Editing a nanobody against a surface antigen domain-containing protein

The target is a surface antigen domain-containing protein from Pseudomonadota, or possibly one domain of it.

Target sequence: MRAVEFATIAAIVMVSIAPSAYSQALGFMDYSPIAYYTTEDNRIADEAGLDALDNYADMTVRKWSNPATGASGTITPLETYSNEAGHTCRKARAIDRTTSPPLQGQFTFHLCKDPEKGWQFVKKK

Starting nanobody, the first reference (numbered sequentially, like the target): QVQLVESGGGLVQPGRSLRLSCAASGYNFLTSRMAWYRQAPGKQRELVASIILGVFTDYADSVKGRFTISRDNGKNTVYLQMNSLKPEDTAVYYCNVNINGYWGQGTQVTVSS

Here is the predicted structure of the unmutated complex.
């Protein structure tokens, strides 16, 4: 099935992509660089984010980049505290950049480290 | 390889609720944009709701206040809670990870009396 017929289509995986890749119904969050990350960008950013959350002191910048795509960013822990369950929590800032399209953005968020599930995004309040 | 599987669609009466689920496998994204889109017959696919970093949400005006997107990072699953459903919400709903990333096959939602 695959190799021969419609090799052009490699389509088995890519058919589901075509129409959605052209969608003009992009929302306002689609101006965020994160919306345009590849899977590899996500992996590199996640590795850097987890490293920063586990190992970086507050106010210390962890940089990352993907030379293949031009995506890059930073994660900076800003504040460390404990929740009511005694889990370690951190306020952090991410700066994210892409080059195609050329976008940048900044997010400030909170995570708490669950003993079984790892770092989980949470609302501060 | 990443796969997205939607579930939870169906036929319901106006005013009722449905909850859609999209289970992602192959990679558990922490830094991502996940979204629900929908496409009614004869119409363009449109953004319904999106979530970035599990917490920053946005909604189409037509669903704001009725639909809620959420994500469970531990399960790599995104949800769409659809309340006060209207016939105009009838469509195939698609899960998406990043605009240039991955799309599911869709799940049908039909709101009819």
């Amino acid at each position: 099935m695959r190799a021969v017929e419609f090799a052009t289509i490699a389509a088995i995986v890519m058919v589901s992509i075509a129409p959605s890749a052209y969608s003009q119904a992009l929302g306002f969050m689609d101006y965020s660089p994160i919306a345009y990350y590849t899977t590899e960008d996500n992996r590199i950013a996640d590795e850097a984010g987890l490293d920063a959350l586990d190992n970086y002191a507050d106010m210390t910048v962890r940089k990352w980049s993907n030379p293949a795509t031009g995506a890059s960013g930073t994660i900076t822990p800003l504040e460390t505290y404990s929740n009511e369950a005694g889990h370690t929590c951190r306020k952090a800032r991410a700066i994210d950049r892409t080059t195609s399209p050329p976008l940048q953005g900044q997010f400030t968020f909170h995570l708490c480290k669950d003993p079984e599930k790892g770092w989980q995004f949470v609302k501060k309040k | 390889q990443v796969q997205l599987v939607e579930s939870g669609g169906g036929l319901v009466q106006p005013g009722r609720s449905l909850r859609l689920s999209c289970a992602a496998s192959g990679y558990n994204f922490l830094t991502s944009r996940m979204a629900w889109y929908r496409q009614a017959p004869g119409k363009q696919r449109e953004l319904v709701a999106s979530i970035i970093l599990g917490v920053f949400t946005d909604y189409a005006d037509s669903v704001k206040g009725r639909f809620t997107i959420s994500r469970d990072n531990g399960k790599n699953t995104v949800y769409l809670q659809m309340n006060s459903l209207k016939p105009e919400d009838t469509a195939v709903y698609y899960c998406n990870v990043n605009i240039n990333g991955y799309w599911g096959q869709g799940t049908q939602v039909t709101v009819s009396s």

All structures and binding outcomes here are computed predictions, and none has been measured.

Is binding predicted to be tighter or looser after R33Y/F56V/N98V?

Result: Much looser. In the reference, the binder's R33 forms a salt bridge with target D30, its F56 rests against target F107 and F109, and its N98 hydrogen-bonds to target N42 and the Y37 backbone. The variant cannot be placed reliably on the target. Charge, aromatic bulk and hydrogen bonding all change together, so no single edit can be blamed.

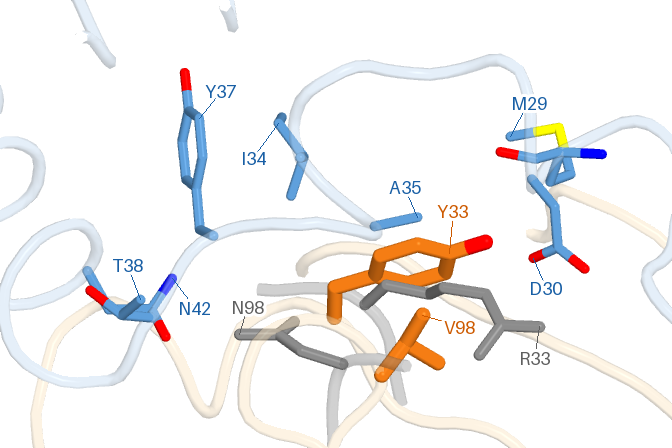
N98V and R33Y near target D30, A35, Y37 and N42, with the variant laid onto the reference pose, old side chains gray, new ones orange and target residues blue. Dashes in these pictures mark polar contacts in a single prediction; a bond that most other predictions lack is treated as absent in the text.

What is the expected binding outcome of T31F/R33W?

Result: Probably improved binding. In CDR1, T31 touched target A45 and hydrogen-bonded to D46. As the pose shifts, F31 keeps the backbone hydrogen bonds to target N42 and D46 and reaches a hydrophobic pocket between helix and strands, lined by I75, A94 and F109. The binder's W33 trades the salt bridge for contact with target Y31 and I34. Burying more nonpolar surface plausibly explains the gain, though the edits are not separated. This variant becomes the reference.

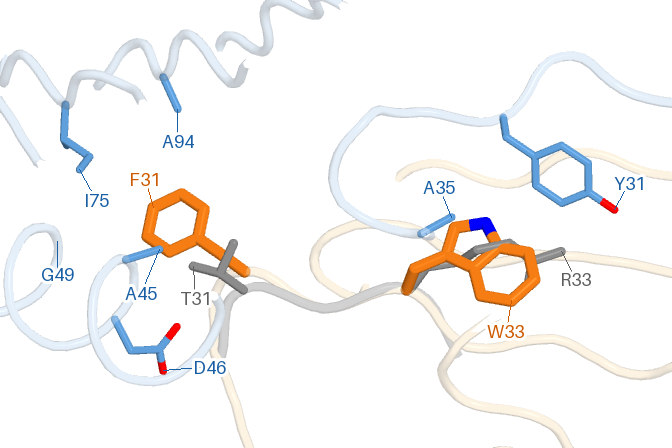
T31F and R33W with target Y31, A35, A45, D46, I75 and A94.

Compare the F31I variant with the reference: which is predicted to bind more tightly?

Result: The reference, by a wide margin. The binder's F31 stretches from target A45 to I75, A94 and F109, whereas the isoleucine variant finds no dependable binding position. Both side chains are hydrophobic, so the pocket seems to reward the reach and flat shape of a ring as well.

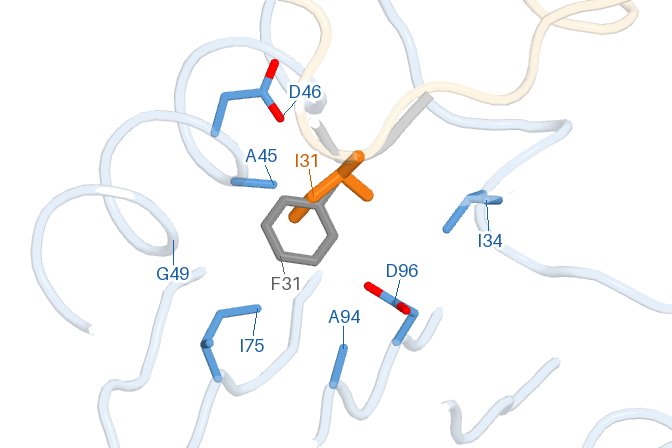
F31I with target I34, A45, D46, I75 and A94.

Is N98I likely to make the binder stickier toward the target?

Result: No, likely far less sticky. The binder's N98, in CDR3, hydrogen-bonds to the backbone of target Y37. Isoleucine's side chain cannot do this, and the modelled complex becomes uncertain. This position probably needs a polar group, which also fits the earlier variant containing N98V.

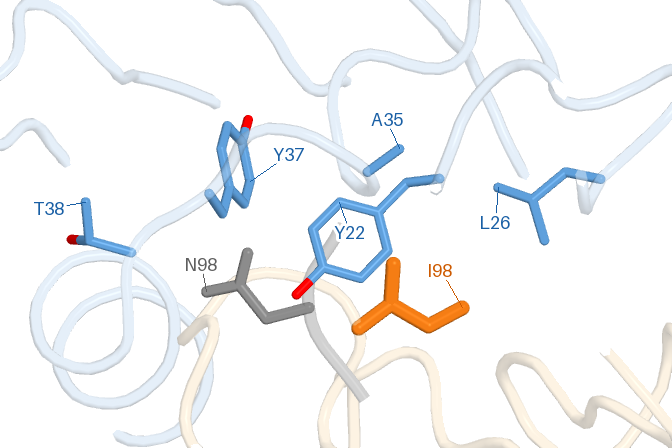
N98I with target A35, Y37 and T38.

Which better describes the F31L/S32W/F56L variant: a stronger predicted binder than the reference, or a weaker one?

Result: A weaker one. The binder adopts a different pose, in which L31 is out of the pocket and only grazes target F121. Its L56 has no lasting contact, where F56 met target F107. The binder's W32 lies against target I34 and F121, far more contact than serine made, but this apparently cannot make up for the lost rings.

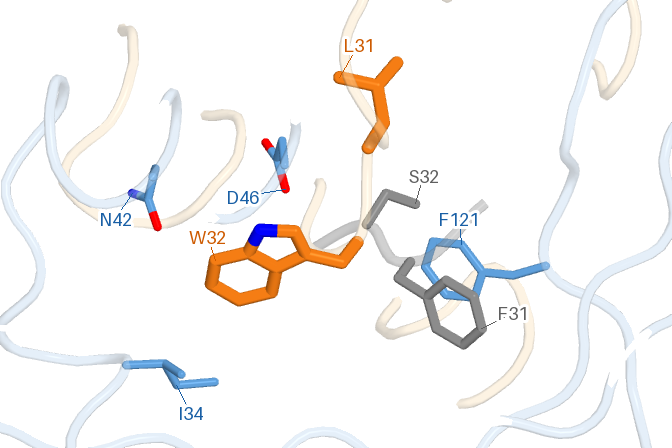
F31L and S32W near target I34, N42, D46 and F121, with the old binder laid onto the new pose.

Should we expect tighter or looser binding after I52K?

Result: Much looser. The binder's I52, in CDR2, sits against target F107. Lysine still touches that ring, but the pose shifts and the binder's F29 leaves target T39, N42 and R43. The likely cost is a charge placed on a hydrophobic patch, which a few new contacts elsewhere do not offset.

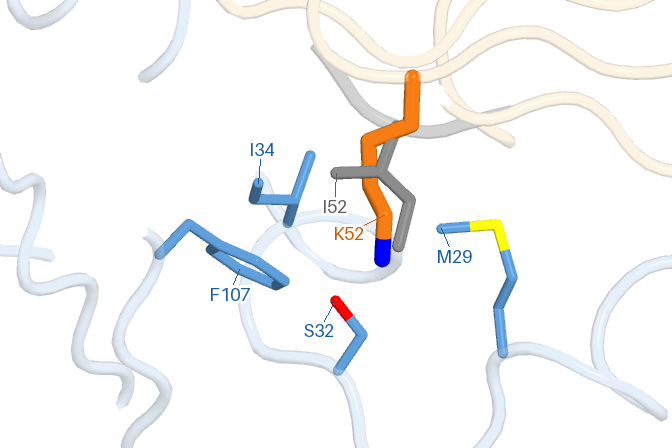
I52K with target M29, S32, I34 and F107.

What binding outcome is expected from L30V/I99T?

Result: Probably greatly diminished binding. Like leucine, the binder's V30 touches target F121 and bonds through its backbone to D46. In CDR3, T99 hydrogen-bonds to the backbone of target A35 but gives up isoleucine's nonpolar contacts with Y31, A35 and Y36. The binder's F31 also loses its backbone bond to target N42. Reduced hydrophobic bulk may be responsible, at either position or both.

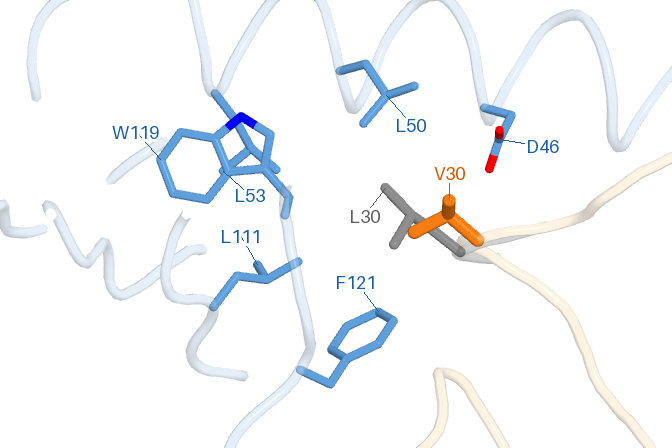
L30V with target D46, L50, W119 and F121.

Which is predicted to hold the target more tightly, the F29Y/F31V/W33L variant or the reference?

Result: The reference does, by far. The binder's F29 lay along target T39, N42, R43 and D46, but in the shifted pose Y29 retains only N42. Its V31 touches just target I34, leaving the pocket empty, and its L33 meets target M29 and A35 while losing Y31 and I34. The empty pocket is a reasonable suspect given F31I, though the other edits may contribute.

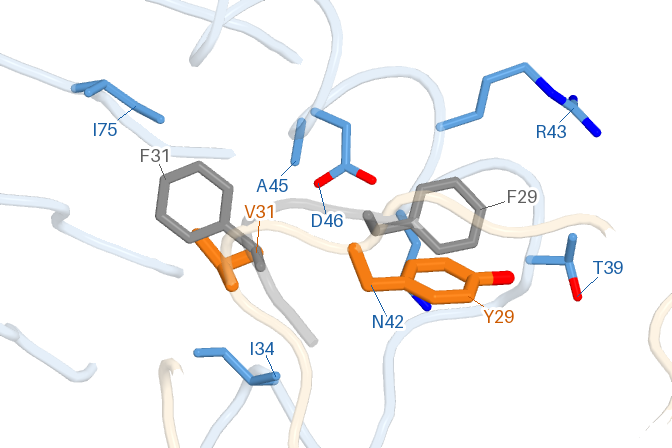
F31V and F29Y with target I34, N42, R43, D46 and I75.

Is the binder likely to be stickier with L30E/D58G?

Result: No, likely much less sticky. In the reference, the binder's L30 leans on target F121 and its D58 touches target M29. No trustworthy pose emerges for the variant. Glutamate would bring a negative charge beside target D46 and a nonpolar surface, and glycine may loosen CDR2, but neither explanation is tested alone.

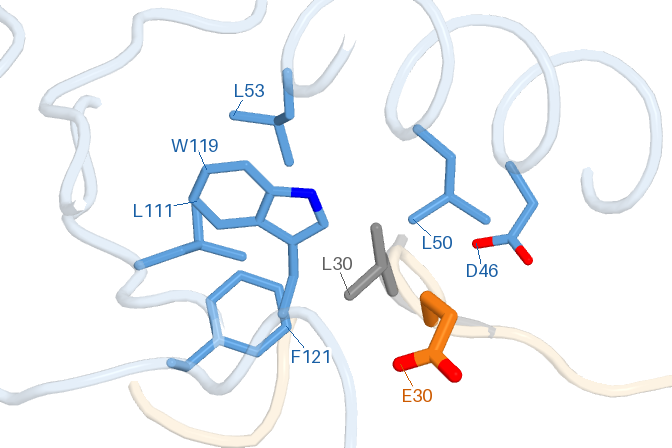
L30E with target D46, L50, W119 and F121.

Does the model make the L30S variant a stronger binder than the reference, or a weaker one?

Result: A far weaker one. The binder's L30 covered target F121 and made a backbone hydrogen bond to D46, while serine only brushes both. The pose shifts, and the binder's F29 slips off target T39, N42 and R43. Leucine's bulk seems to help seat this stretch of CDR1.

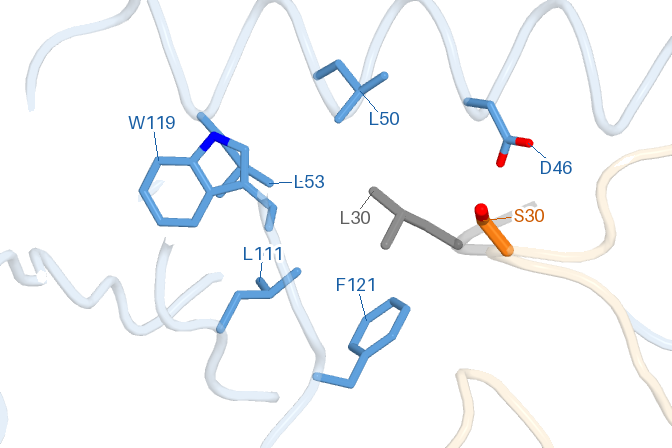
L30S with target D46, L50, W119 and F121.

Tighter or looser predicted binding after D58K?

Result: Tighter. The binder's D58, in CDR2, touched target M29, next to the acidic D30 in a target loop. Lysine forms a salt bridge with that D30, and the binder's W33 and S50 now hydrogen-bond to it too. Turning like charges into opposite ones probably lets this loop settle against the binder. D58K joins T31F/R33W in the reference.

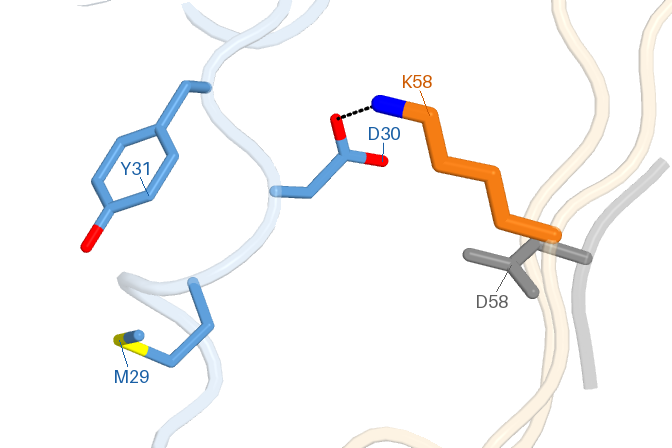
D58K with target M29, D30 and Y31.

What is N28T/F31W/W33Y expected to do to binding?

Result: Probably improve it. The binder's W31 keeps the backbone bonds to target N42 and D46 and fills the pocket at A45, G49, I75 and F109. It also reaches target A94, which F31 had stopped touching after D58K. The binder's Y33 preserves tryptophan's hydrogen bond to target D30 and its contacts with I34 and A35, while T28, like N28, only skims target D46. A fuller pocket is a plausible reason, although no edit is isolated. All three carry forward into the reference.

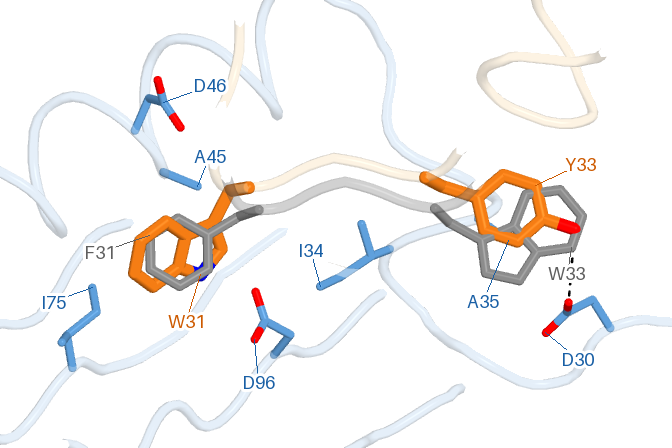
F31W and W33Y with target D30, I34, A45, D46 and I75.

Between the L30Y variant and the reference, which is modelled as the tighter binder?

Result: The reference. The binder's Y30 keeps leucine's contacts with target D46 and F121 and adds L50 and W119. However, the pose shifts, its F29 loses target R43 and D46, and its Y33 no longer hydrogen-bonds to target D30. The larger ring appears to win local contact at the expense of the overall fit.

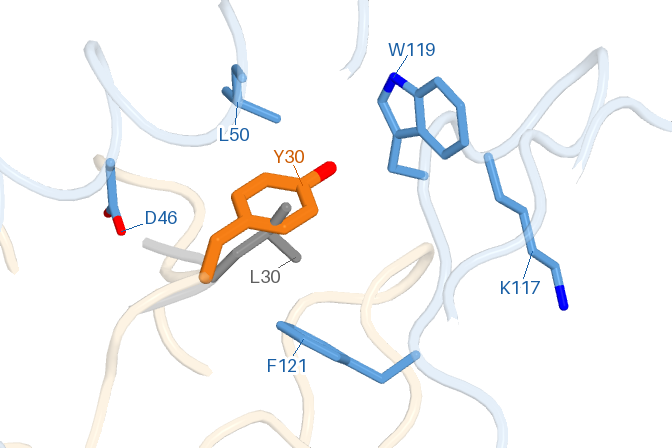
L30Y with target D46, L50, W119 and F121.

Is F29S likely to make the binder stickier?

Result: No, likely less sticky. The binder's F29 spreads over N42, R43 and D46 on the target helix. Serine still touches N42 and hydrogen-bonds to D46, but loses R43, and the binder's Y27 leaves N42. Even on this polar surface, a ring's broad coverage seems worth more than an exposed hydrogen bond.

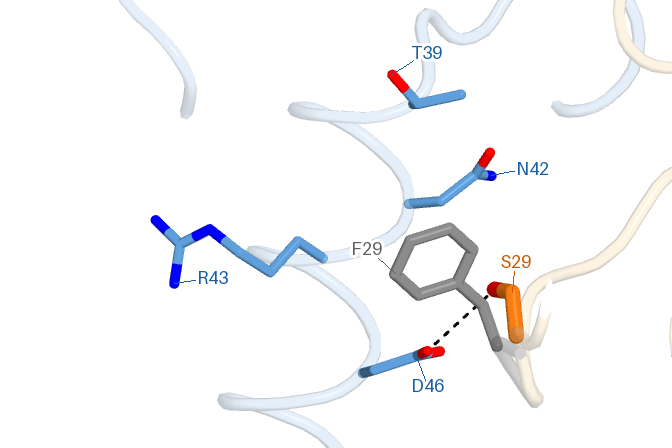
F29S with target T39, N42, R43 and D46.

Is the F29R variant predicted to be a stronger binder than the reference, or a weaker one?

Result: A much weaker one. The binder's R29 abandons phenylalanine's place on target N42, R43 and D46 and hydrogen-bonds to the backbone of target K117 and W119. The pose moves, and the binder's W31 loses its backbone bond to target N42. As with serine, new polar bonds apparently do not replace the ring on the helix.

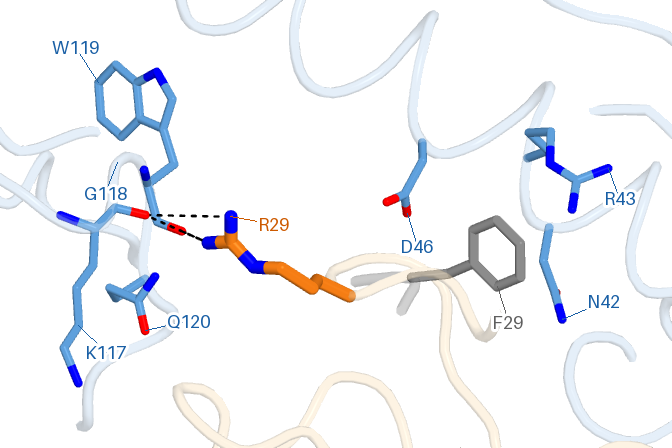
F29R with target N42, R43, D46, K117 and W119.

Is tighter or looser binding expected after L30R/W31N/I99W?

Result: Far looser. In the reference, the binder's L30 meets target F121, its W31 occupies the pocket, and its I99 nestles against target A35 and Y36. The model cannot settle on a pose for the variant. Polar side chains at 30 and 31 probably suit their nonpolar surroundings poorly, and tryptophan may crowd position 99, but these effects cannot be separated.

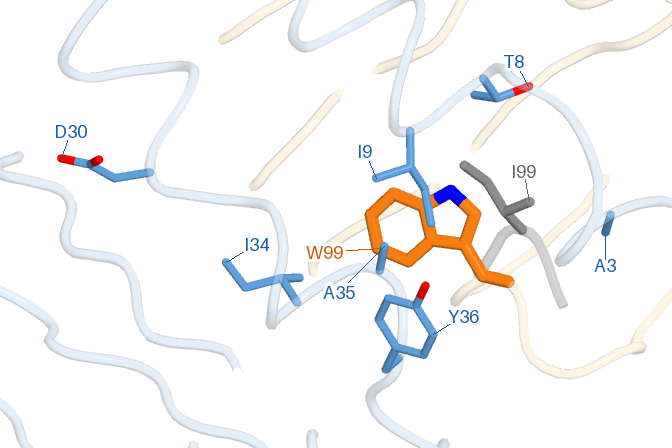
I99W with target D30, I34, A35 and Y36.

What is the expected effect of L30Y/S32T on binding?

Result: Probably diminished binding. The binder's Y30 extends beyond leucine's reach to target L50, L111 and W119, hydrogen-bonding to the W119 backbone. Its T32, like serine, hardly meets target I34 and N42. As with L30Y alone, the pose shifts and the binder's Y33 loses its bond to target D30, so threonine offers no evident rescue.

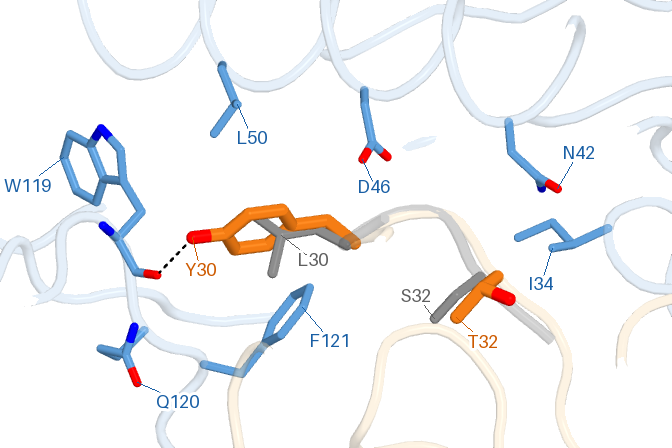
L30Y and S32T with target I34, N42, D46, W119 and F121.

Compare the Y27T/F29N/W31V variant with the reference: which is expected to bind more tightly?

Result: The reference, by a large margin. The binder's Y27 and F29 lay on the target helix around N42, and its W31 filled the pocket. None of the smaller replacements holds a stable contact. The pose shifts, and in CDR2, L53 and V55 lose target I34 and F121 respectively. Removing these rings together seems to leave CDR1 without an anchor.

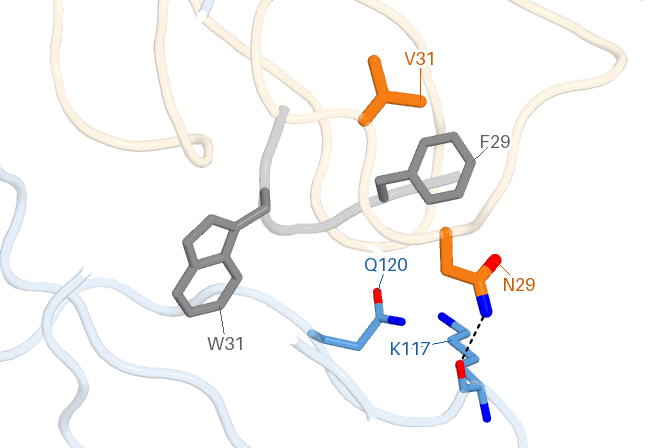
W31V and F29N with target K117 and Q120, the old binder laid onto the new pose.

The best design overall carries N28T/T31W/R33Y/D58K relative to the start. It is predicted to bind far better than the starting nanobody, and its interface is modelled with confidence.

Final sequence: QVQLVESGGGLVQPGRSLRLSCAASGYTFLWSYMAWYRQAPGKQRELVASIILGVFTKYADSVKGRFTISRDNGKNTVYLQMNSLKPEDTAVYYCNVNINGYWGQGTQVTVSS

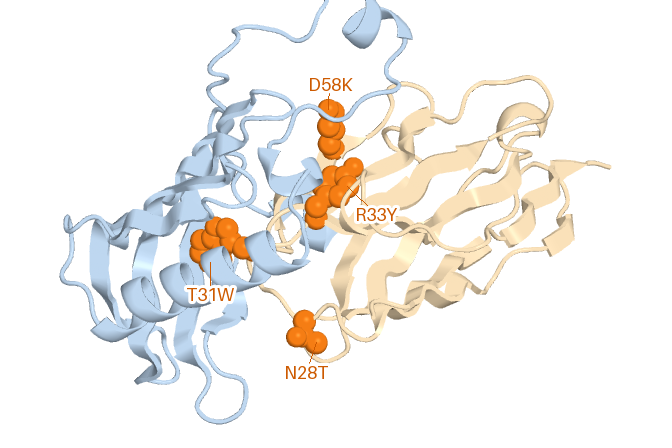
The whole final complex, with the target pale blue, the binder pale orange and the side chains that differ from the start as orange spheres.

For this target, the predictions favor a large aromatic residue at binder position 31, tryptophan in the best design. It fills the pocket formed by target A45, G49, I75, A94 and F109 while its backbone bonds to N42 and D46. Beside it, they favor phenylalanine at 29 to cover the target helix and leucine at 30 against target F121, where both the smaller serine and the larger tyrosine fare worse.

In CDR2, they favor a hydrophobic face, with I52, L53, V55 and F56 covering target I34, F107, F109 and F121, although only position 52 is tested alone. Target D30 is best served by lysine at binder position 58 and a hydrogen-bonding aromatic at 33. In CDR3, the favored design keeps N98 to bond with the target's Y37 backbone, and I99 against target A35 and Y36.

The predictions argue against smaller aliphatic side chains at 31, polar replacements for the ring at 29, lysine at 52, aspartate at 58 and a nonpolar residue at 98. They also give little reward to extra local contacts that pull the rest of the binder out of place.